# Nanobody swaps against SsrA-binding protein

The target is SsrA-binding protein from Clostridium novyi, which partners with tmRNA to rescue stalled ribosomes.

Target sequence: MGKKDKKNNTLAQNRKAYHDYFIEETFEAGIALVGTEVKSIRGGKANLKDSYASIRNGEVFVCNMHVSPYEQGNIFNRDPLRERKLLLHKSQINTLLGYTAQQGYTLIPLSLYLKNGRVKVALGVAKGKKNYDKRDAIAAKAAKRDIDRQMKERMRY

Starting nanobody: QVQLQESGGGLVQPGGSLRLSCAASGFAVSLAAMSWVRQAPGEGREWVSGILPLDGAADYADSVKGRFTIARDNVKNTLYLLMDSLKSDDTAVYYCAKGVYSLGDEEEWKVTSWGQGTQVTVSS

This is the structural model for those sequences.
Amino acid sequence: MGKKDKKNNTLAQNRKAYHDYFIEETFEAGIALVGTEVKSIRGGKANLKDSYASIRNGEVFVCNMHVSPYEQGNIFNRDPLRERKLLLHKSQINTLLGYTAQQGYTLIPLSLYLKNGRVKVALGVAKGKKNYDKRDAIAAKAAKRDIDRQMKERMRY
Amino acid sequence: QVQLQESGGGLVQPGGSLRLSCAASGFAVSLAAMSWVRQAPGEGREWVSGILPLDGAADYADSVKGRFTIARDNVKNTLYLLMDSLKSDDTAVYYCAKGVYSLGDEEEWKVTSWGQGTQVTVSS
């Protein structure tokens, strides 16, 4: 019970990804943005549906993330669907590479949020639900309601 | 390869305290959904507490809320369960669990790795 004082600076959520995938690990990444995009994202104008991340030449990029043009940005607006570099430590990128080499894993942006005034990405290591063995679900069913509550609290914003 | 090894169980009197440890290897505990799950003799497994990746939001079963604390030490890559005000009903094998999670219509959380368990016995 009680009012929630959680860190609730969530700017966008990928609700479909949580439905379609099991999330193995979640990484916090920075994201390289231009000023008009920051304004749009802080205004709630980012859409993560069907976005993904890919690794190219040792760098991680979020793809298919839509950021609406900032109305007052005019000639400074960028392509709404341009790829954006994620800011991660090299050891984290190596770990993500290890996952992507395994069959069935995809890198999915789960949410955008503010931390210390900067936009951060919760980047999920995700595997489709049909790729998991259901034999361990009995213990998960016993805990399901409490985990669902915990996740809904995180997802409110 | 993921490995989880619990320790810290034992025999304790009612009202006593214990700290359980789960040493993890093969992944970073801060990046995964981690839980403690217990099983009393002849009973099914009961989720006790969980901690979410990144910000470490924690939650507890109603039966232990206010008495147990889940924590992690990212340097030692270890998950803890601090148990205070122990009752006879807390007697169980306690398992450390690494899981995957989802928000869907069916299975929201699955354990992908279990430890071998550590026995906690609370008796007067």

The site includes the target's strand from Y21 to E28, helical residues such as Y18, H19 and D136, and loop residues K129 and Y132. Numbering runs sequentially along each chain, without an antibody scheme.

All structures and outcomes here are computed, not measured. Each candidate is built on and compared with the reference, the best design so far.

## L31→N + G99→T

Binder L31, in CDR1, lies against target E25 and F27 and forms a backbone hydrogen bond with T26. Binder G99, in CDR3, grazes target I23 and E24. Is this pair affinity-enhancing, affinity-reducing or neutral?

Prediction: Strongly affinity-enhancing. This candidate becomes the reference.

N31 keeps the backbone bond and packs against target E25 and T26, while T99 still makes only light contact. A small polar amide may suit this strand edge, and threonine may stiffen CDR3, but their contributions cannot be separated.

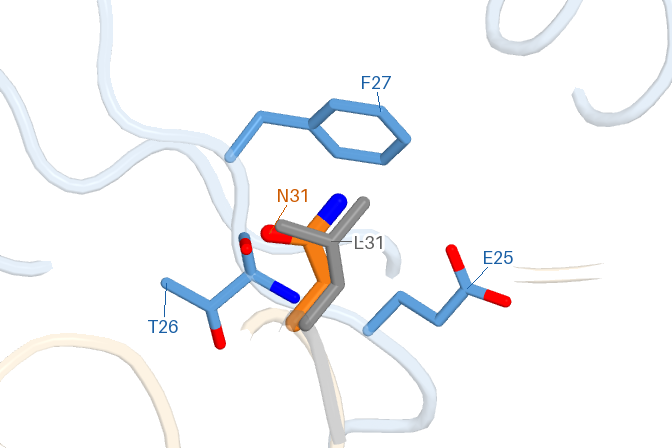
L31→N beside target E25, T26 and F27, with the old side chain gray, the new one orange and target residues blue. Each close-up shows one of several predicted models, with close polar atoms joined by dashes; the description keeps to bonds found in a majority of the models.

## L103→I

Binder L103, in CDR3, hydrogen-bonds through its backbone to target Y18 and H19 and contacts Y18, I147, D148 and M151. Can I order this swap without worrying about losing binding?

Prediction: Yes, binding should hold steady. The reference stays.

I103 retains both bonds, its side chain now meeting target H19, M151, K152 and M155. The backbone bonds may matter more than where the side chain branches.

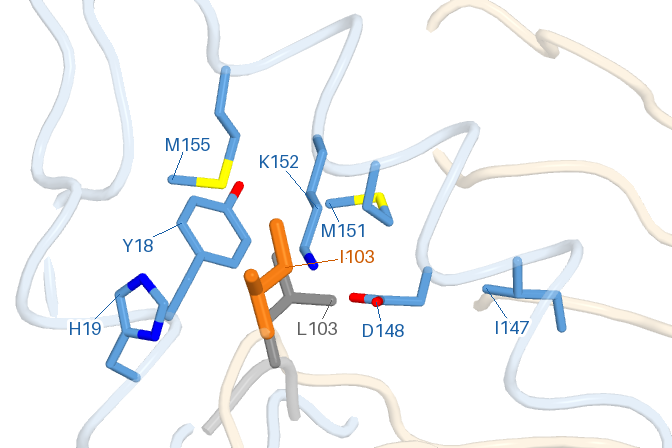
L103→I among target Y18, H19, I147, M151 and M155.

## N31→W + W109→Y

Binder N31 rests on target E25 and T26, and CDR3's W109 on target A143, K144 and I147. Is this candidate a weaker or stronger partner?

Prediction: Much weaker, it appears. Neither swap is kept.

W31 contacts target T26, F27 and E28, while Y109 retains target K144 and I147. The bulky indole at 31 may disturb CDR2, since binder P53 loses target T26, though either swap could be responsible.

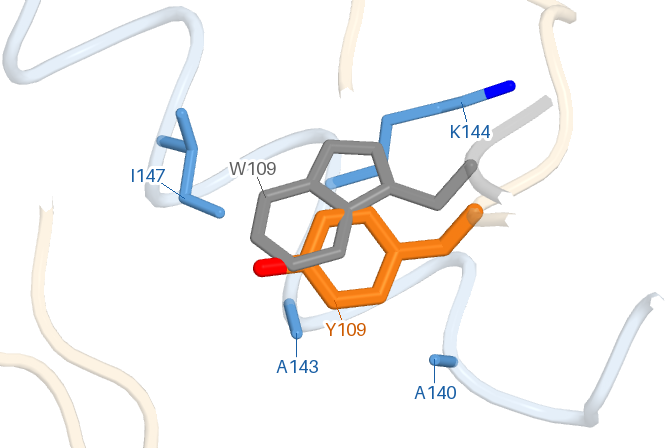
W109→Y beside target A140, A143, K144 and I147.

## N31→M + D55→Y

Binder N31 touches target E25 and T26, while D55, in CDR2, forms a salt bridge with target R154. Does this pair make the nanobody a weaker binder?

Prediction: Yes, far weaker. The reference stands.

The complex is too uncertain to assign contacts. Replacing two small polar side chains with larger, more hydrophobic ones may spoil the fit.

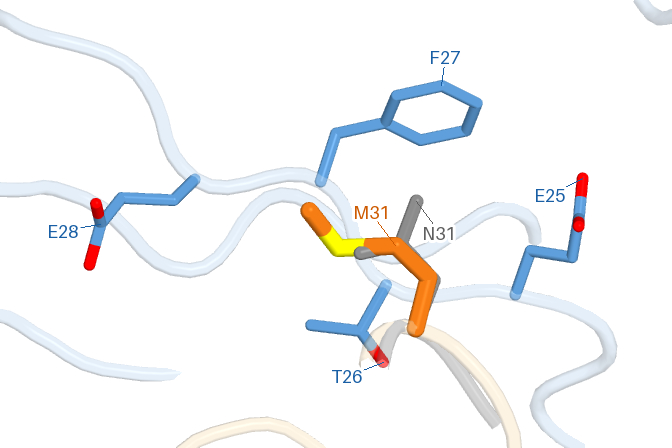
N31→M near target E25, T26, F27 and E28.

## N31→A + E108→H

Binder N31 sits against target E25 and T26, and CDR3's E108 against target A137 and A140. Would you classify the pair as affinity-enhancing, affinity-reducing or neutral?

Prediction: Affinity-reducing. Both swaps are dropped.

A31 keeps the backbone bond but contacts target E25 and F27, as leucine does. H108 meets target I138. Losing the amide, the negative charge or both may account for the decline.

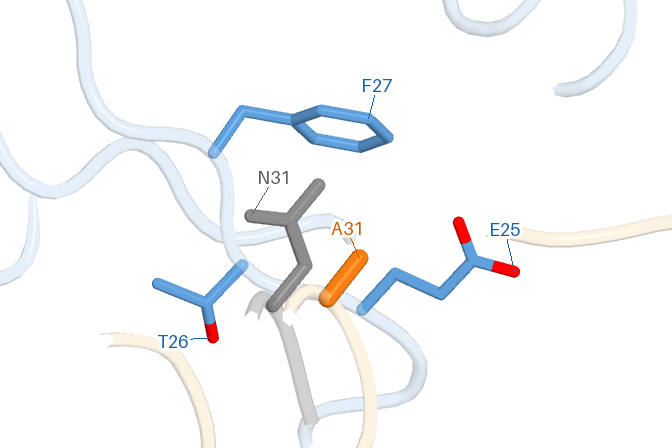
N31→A beside target E25, T26 and F27.

## F27→R + L54→S

The binder's own F27, in CDR1, brushes target E25. Its L54, in CDR2, nestles against target T26, F27, E28 and A122. Can I order this pair and expect to keep binding?

Prediction: No, binding likely drops sharply. The reference is unchanged.

No reliable arrangement emerges. Serine probably cannot fill leucine's space, and arginine may unsettle CDR1 by replacing an aromatic that often supports that loop.

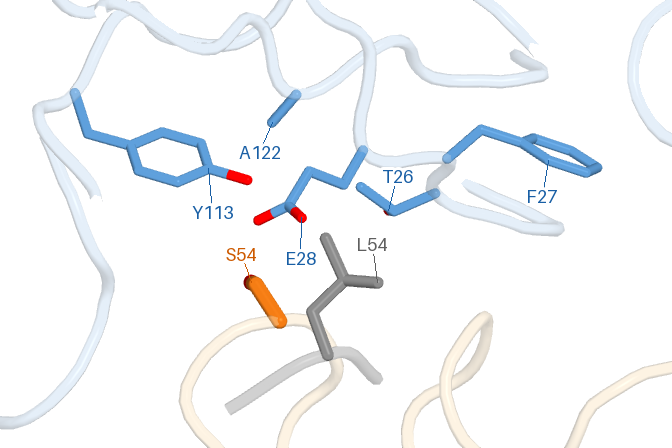
L54→S among target T26, F27, E28, Y113 and A122.

## S30→R

Binder S30, in CDR1, has no consistent contact with the target. Does arginine give a weaker or stronger partner?

Prediction: Apparently neither. S30 stays.

R30 forms a salt bridge with target E28 but also approaches the positively charged K115. Attraction and repulsion may cancel.

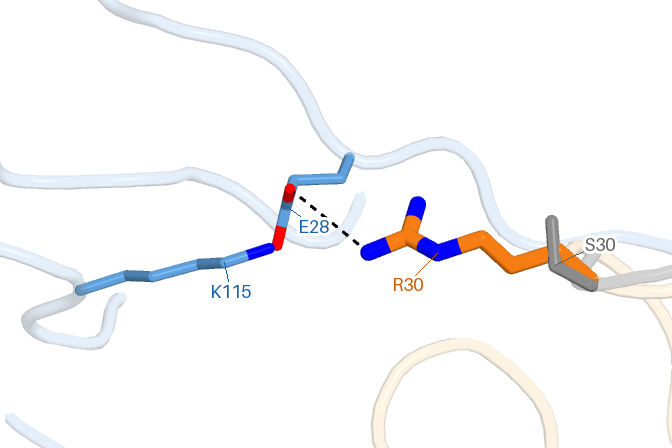
S30→R with target E28 and K115.

## D55→E + V100→I

Binder D55 pairs with target R154, and V100, in CDR3, covers target F22, I23 and E24. Do these swaps weaken the binder?

Prediction: No, binding is essentially unchanged. Neither is carried forward.

The nanobody shifts, with E55 bridging to target K115 and I100 contacting target F22, E24 and Y132. Each swap preserves its side chain's chemistry, which may explain the tolerance.

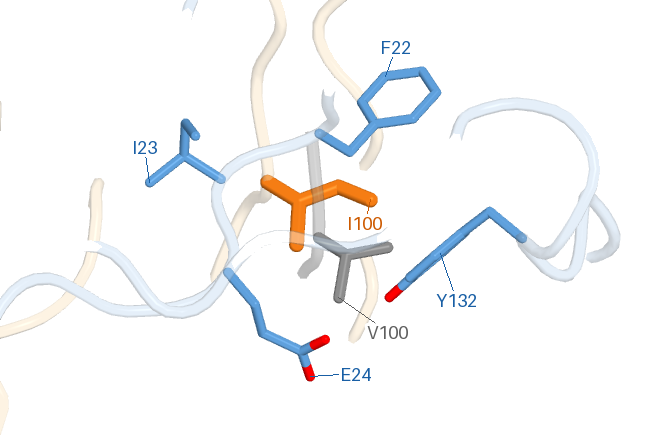
V100→I beside target F22, I23, E24 and Y132.

## N31→L + E107→W

Binder N31 contacts target E25 and T26, while CDR3's E107 forms a salt bridge with target K129. Is this candidate's affinity enhanced, reduced or unchanged?

Prediction: Reduced. The reference holds.

In an altered pose, L31 leans on target F27, and W107 reaches target A142, Q150 and R154, hydrogen-bonding to Q150. These contacts seemingly fail to repay the loss of the amide and salt bridge.

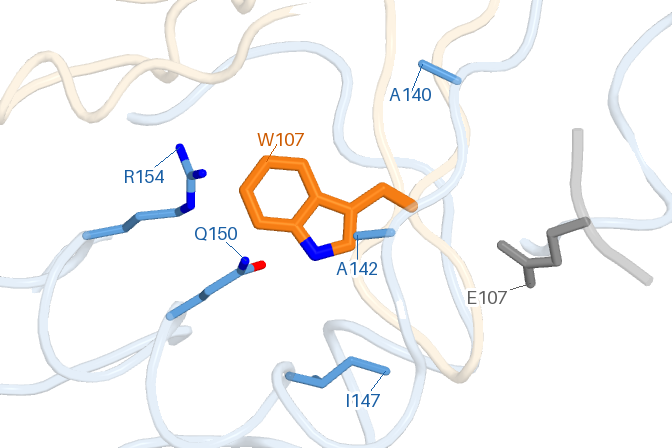
E107→W near target A142, Q150 and R154, with the old binder laid onto the new pose.

## A57→N

Binder A57, in CDR2, only skims target Q150 and R154. Can I order this swap without risking binding?

Prediction: Yes, binding should improve. This becomes the reference.

N57 has no stable target contact. The nanobody repositions, its S102 gaining a hydrogen bond to target H19's backbone and its D55 losing target R154. The benefit may be indirect, as local contacts do not explain it.

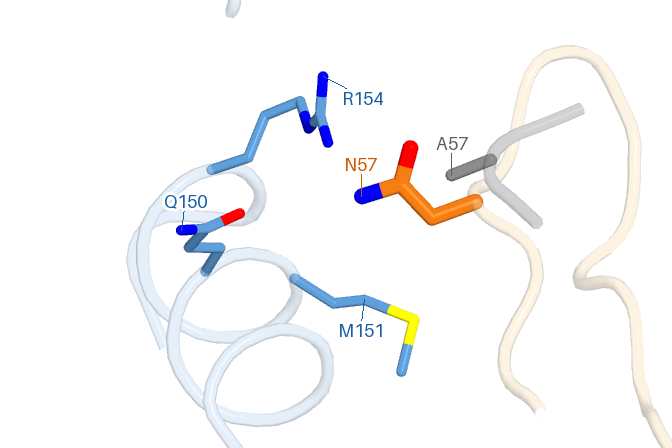
A57→N with target Q150, M151 and R154.

## D105→E + T112→Y

In CDR3, D105 lightly touches target H19, and T112 grazes target Y132 and D136. Is this candidate a weaker or stronger partner?

Prediction: Weaker, it appears. Neither swap is retained.

E105 remains peripheral, while Y112 presses against target E24 and Y132. The pose changes and binder E108 loses a salt bridge to target K129, perhaps to accommodate the larger ring.

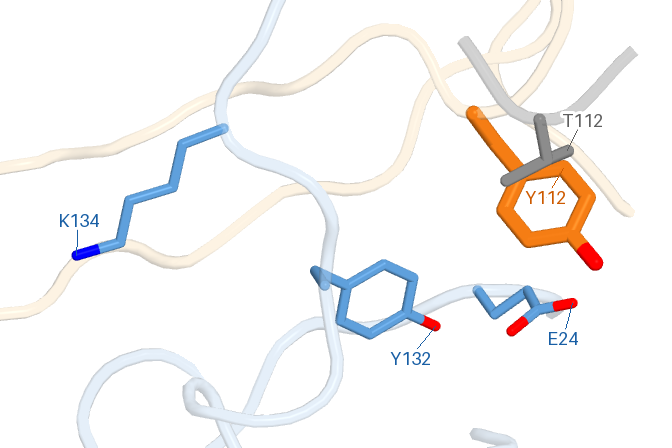
T112→Y beside target E24, Y132 and K134.

## E107→Y + V111→L

In the current reference, CDR3's E107 brushes target K141, and its V111 skims target D136, A137 and I138. Does this pair make a weaker binder?

Prediction: Yes, weaker. The reference stays.

Y107 contacts target A140, A142 and I147, and L111 meets target I138. The nanobody moves, however, breaking its K98 salt bridge to target E24 and its S102 bond to target Y21. These losses may outweigh the added packing.

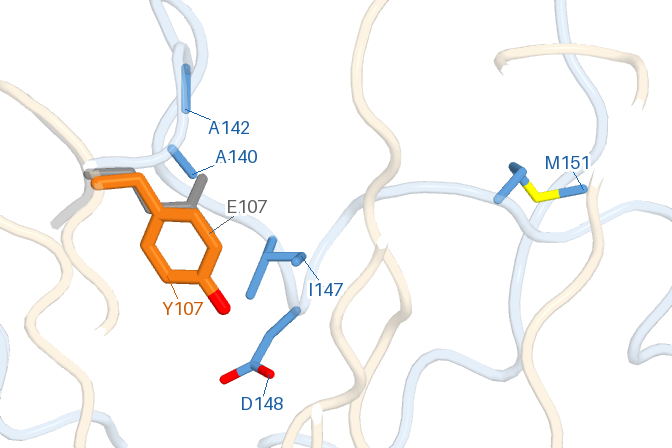
E107→Y near target A140, A142 and I147.

## A58→T + W109→F

Binder A58, in CDR2, lacks a regular target contact. Binder W109 now rests on target A140 and shares a backbone hydrogen bond with A139. Is the pair affinity-enhancing, affinity-reducing or neutral?

Prediction: Slightly affinity-enhancing. Both swaps enter the reference.

The pose shifts, and neither T58 nor F109 consistently touches the target, so the contacts leave this small gain unexplained.

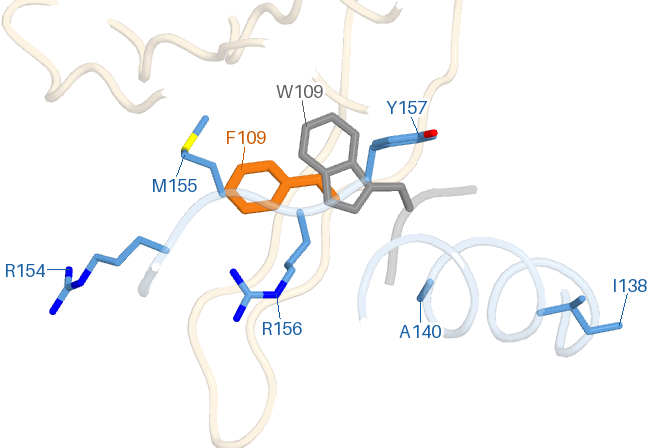
W109→F with target I138, A140 and R154 through Y157.

## N31→L + F109→W

Binder N31 lies on target E25 and T26, while binder F109 has no settled contact. Can I order these reversions without losing binding?

Prediction: No, binding likely falls steeply. Both are discarded.

L31 again packs against target F27, and W109 merely grazes target I147. The nanobody shifts, and its K98 loses target E24. Leucine's return is a plausible cause, though it is not tested alone.

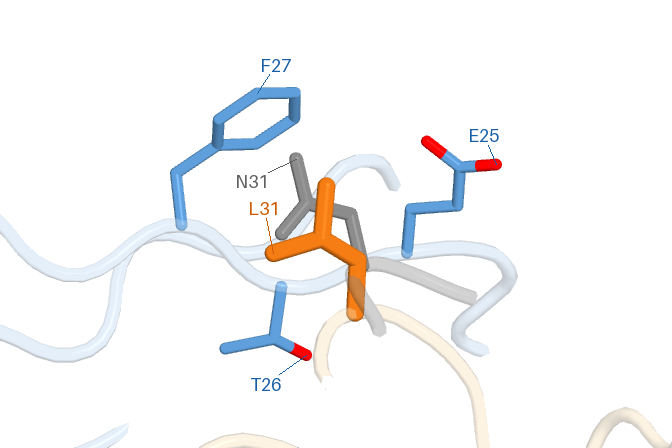
N31→L beside target E25, T26 and F27.

## G104→Y + F109→S

In CDR3, G104 just reaches target Y18 and H19, and F109 makes no lasting contact. Is the resulting partner weaker or stronger?

Prediction: Weaker, it appears. The reference stands.

Y104 contacts target Y18, H19, I147 and M151, and S109 forms a backbone bond with target I138. In the changed pose, binder Y101 and S102 lose contacts with target Y18, suggesting that the new ring displaces its neighbors.

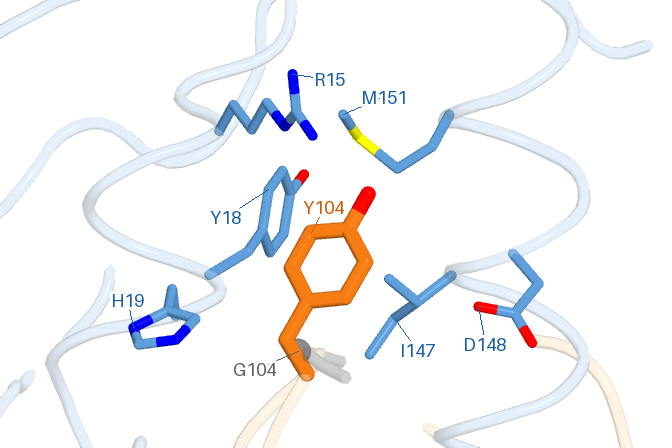
G104→Y among target Y18, H19, I147 and M151.

## N57→A + E107→W

Binder N57 now brushes target D5, and binder E107 has no consistent partner. Do these swaps weaken binding?

Prediction: No, it stays about the same. The reference is retained.

The nanobody shifts, with A57 skimming target R145 and W107 resting on target A142 and I147. New packing might offset losing N57, or both swaps may matter little here.

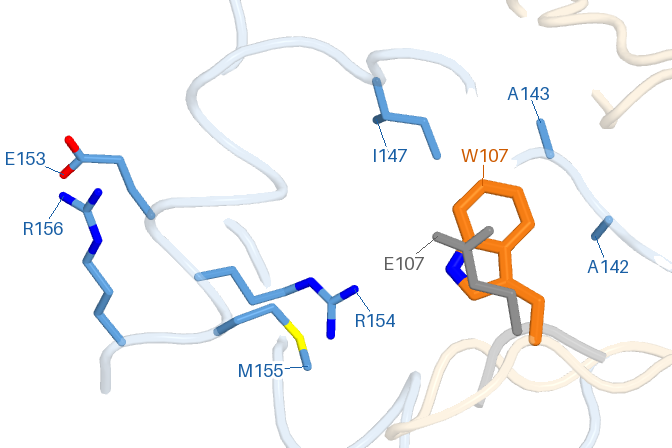
E107→W near target A142, A143 and I147.

## What this target wants from a binder

The best design carries L31→N + A57→N + A58→T + G99→T + W109→F. It is predicted to bind far better than the start, with a confidently modelled interface.

Final sequence: QVQLQESGGGLVQPGGSLRLSCAASGFAVSNAAMSWVRQAPGEGREWVSGILPLDGNTDYADSVKGRFTIARDNVKNTLYLLMDSLKSDDTAVYYCAKTVYSLGDEEEFKVTSWGQGTQVTVSS

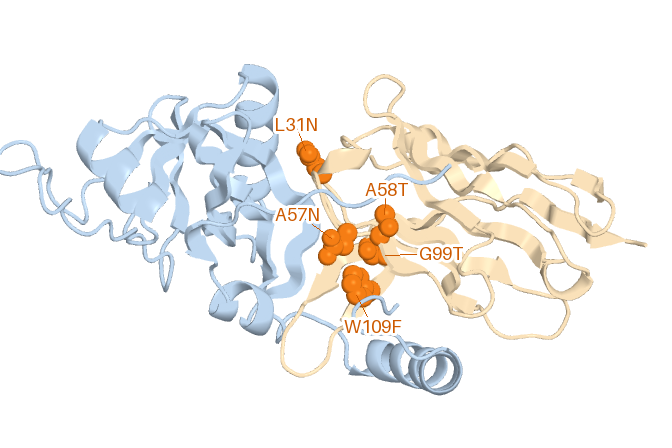
The whole final complex, with the target pale blue, the binder pale orange and side chains that differ from the start as orange spheres.

The predictions favor a binder that follows the target's strand, with backbone bonds from N31 to target T26 and from Y101 to target I23. Small, polar asparagine looks best at 31: every candidate replacing it fares worse, although each includes another swap. In CDR2, P53 and hydrophobic L54 cover target T26, with L54 also reaching target E28 and A122.

CDR3 carries the rest. The favored arrangement has positive K98 paired with target E24, a branched hydrophobic residue at 100 against target F22 and Y132, and aromatic Y101 on target Y18. Polar S102 bonds to target Y18 and K129, leucine or isoleucine serves at 103, and K110 lies along target F22 and Y132. Away from the main contacts, N57 helps for unclear reasons.

The predictions argue against adding bulk around binder positions 104, 111 and 112, and suggest caution about replacing binder F27 or L54 with polar residues, though all this evidence comes from paired swaps. Extra packing on the target's C-terminal stretch appears a poor trade when it costs contacts with target Y18, F22 or E24.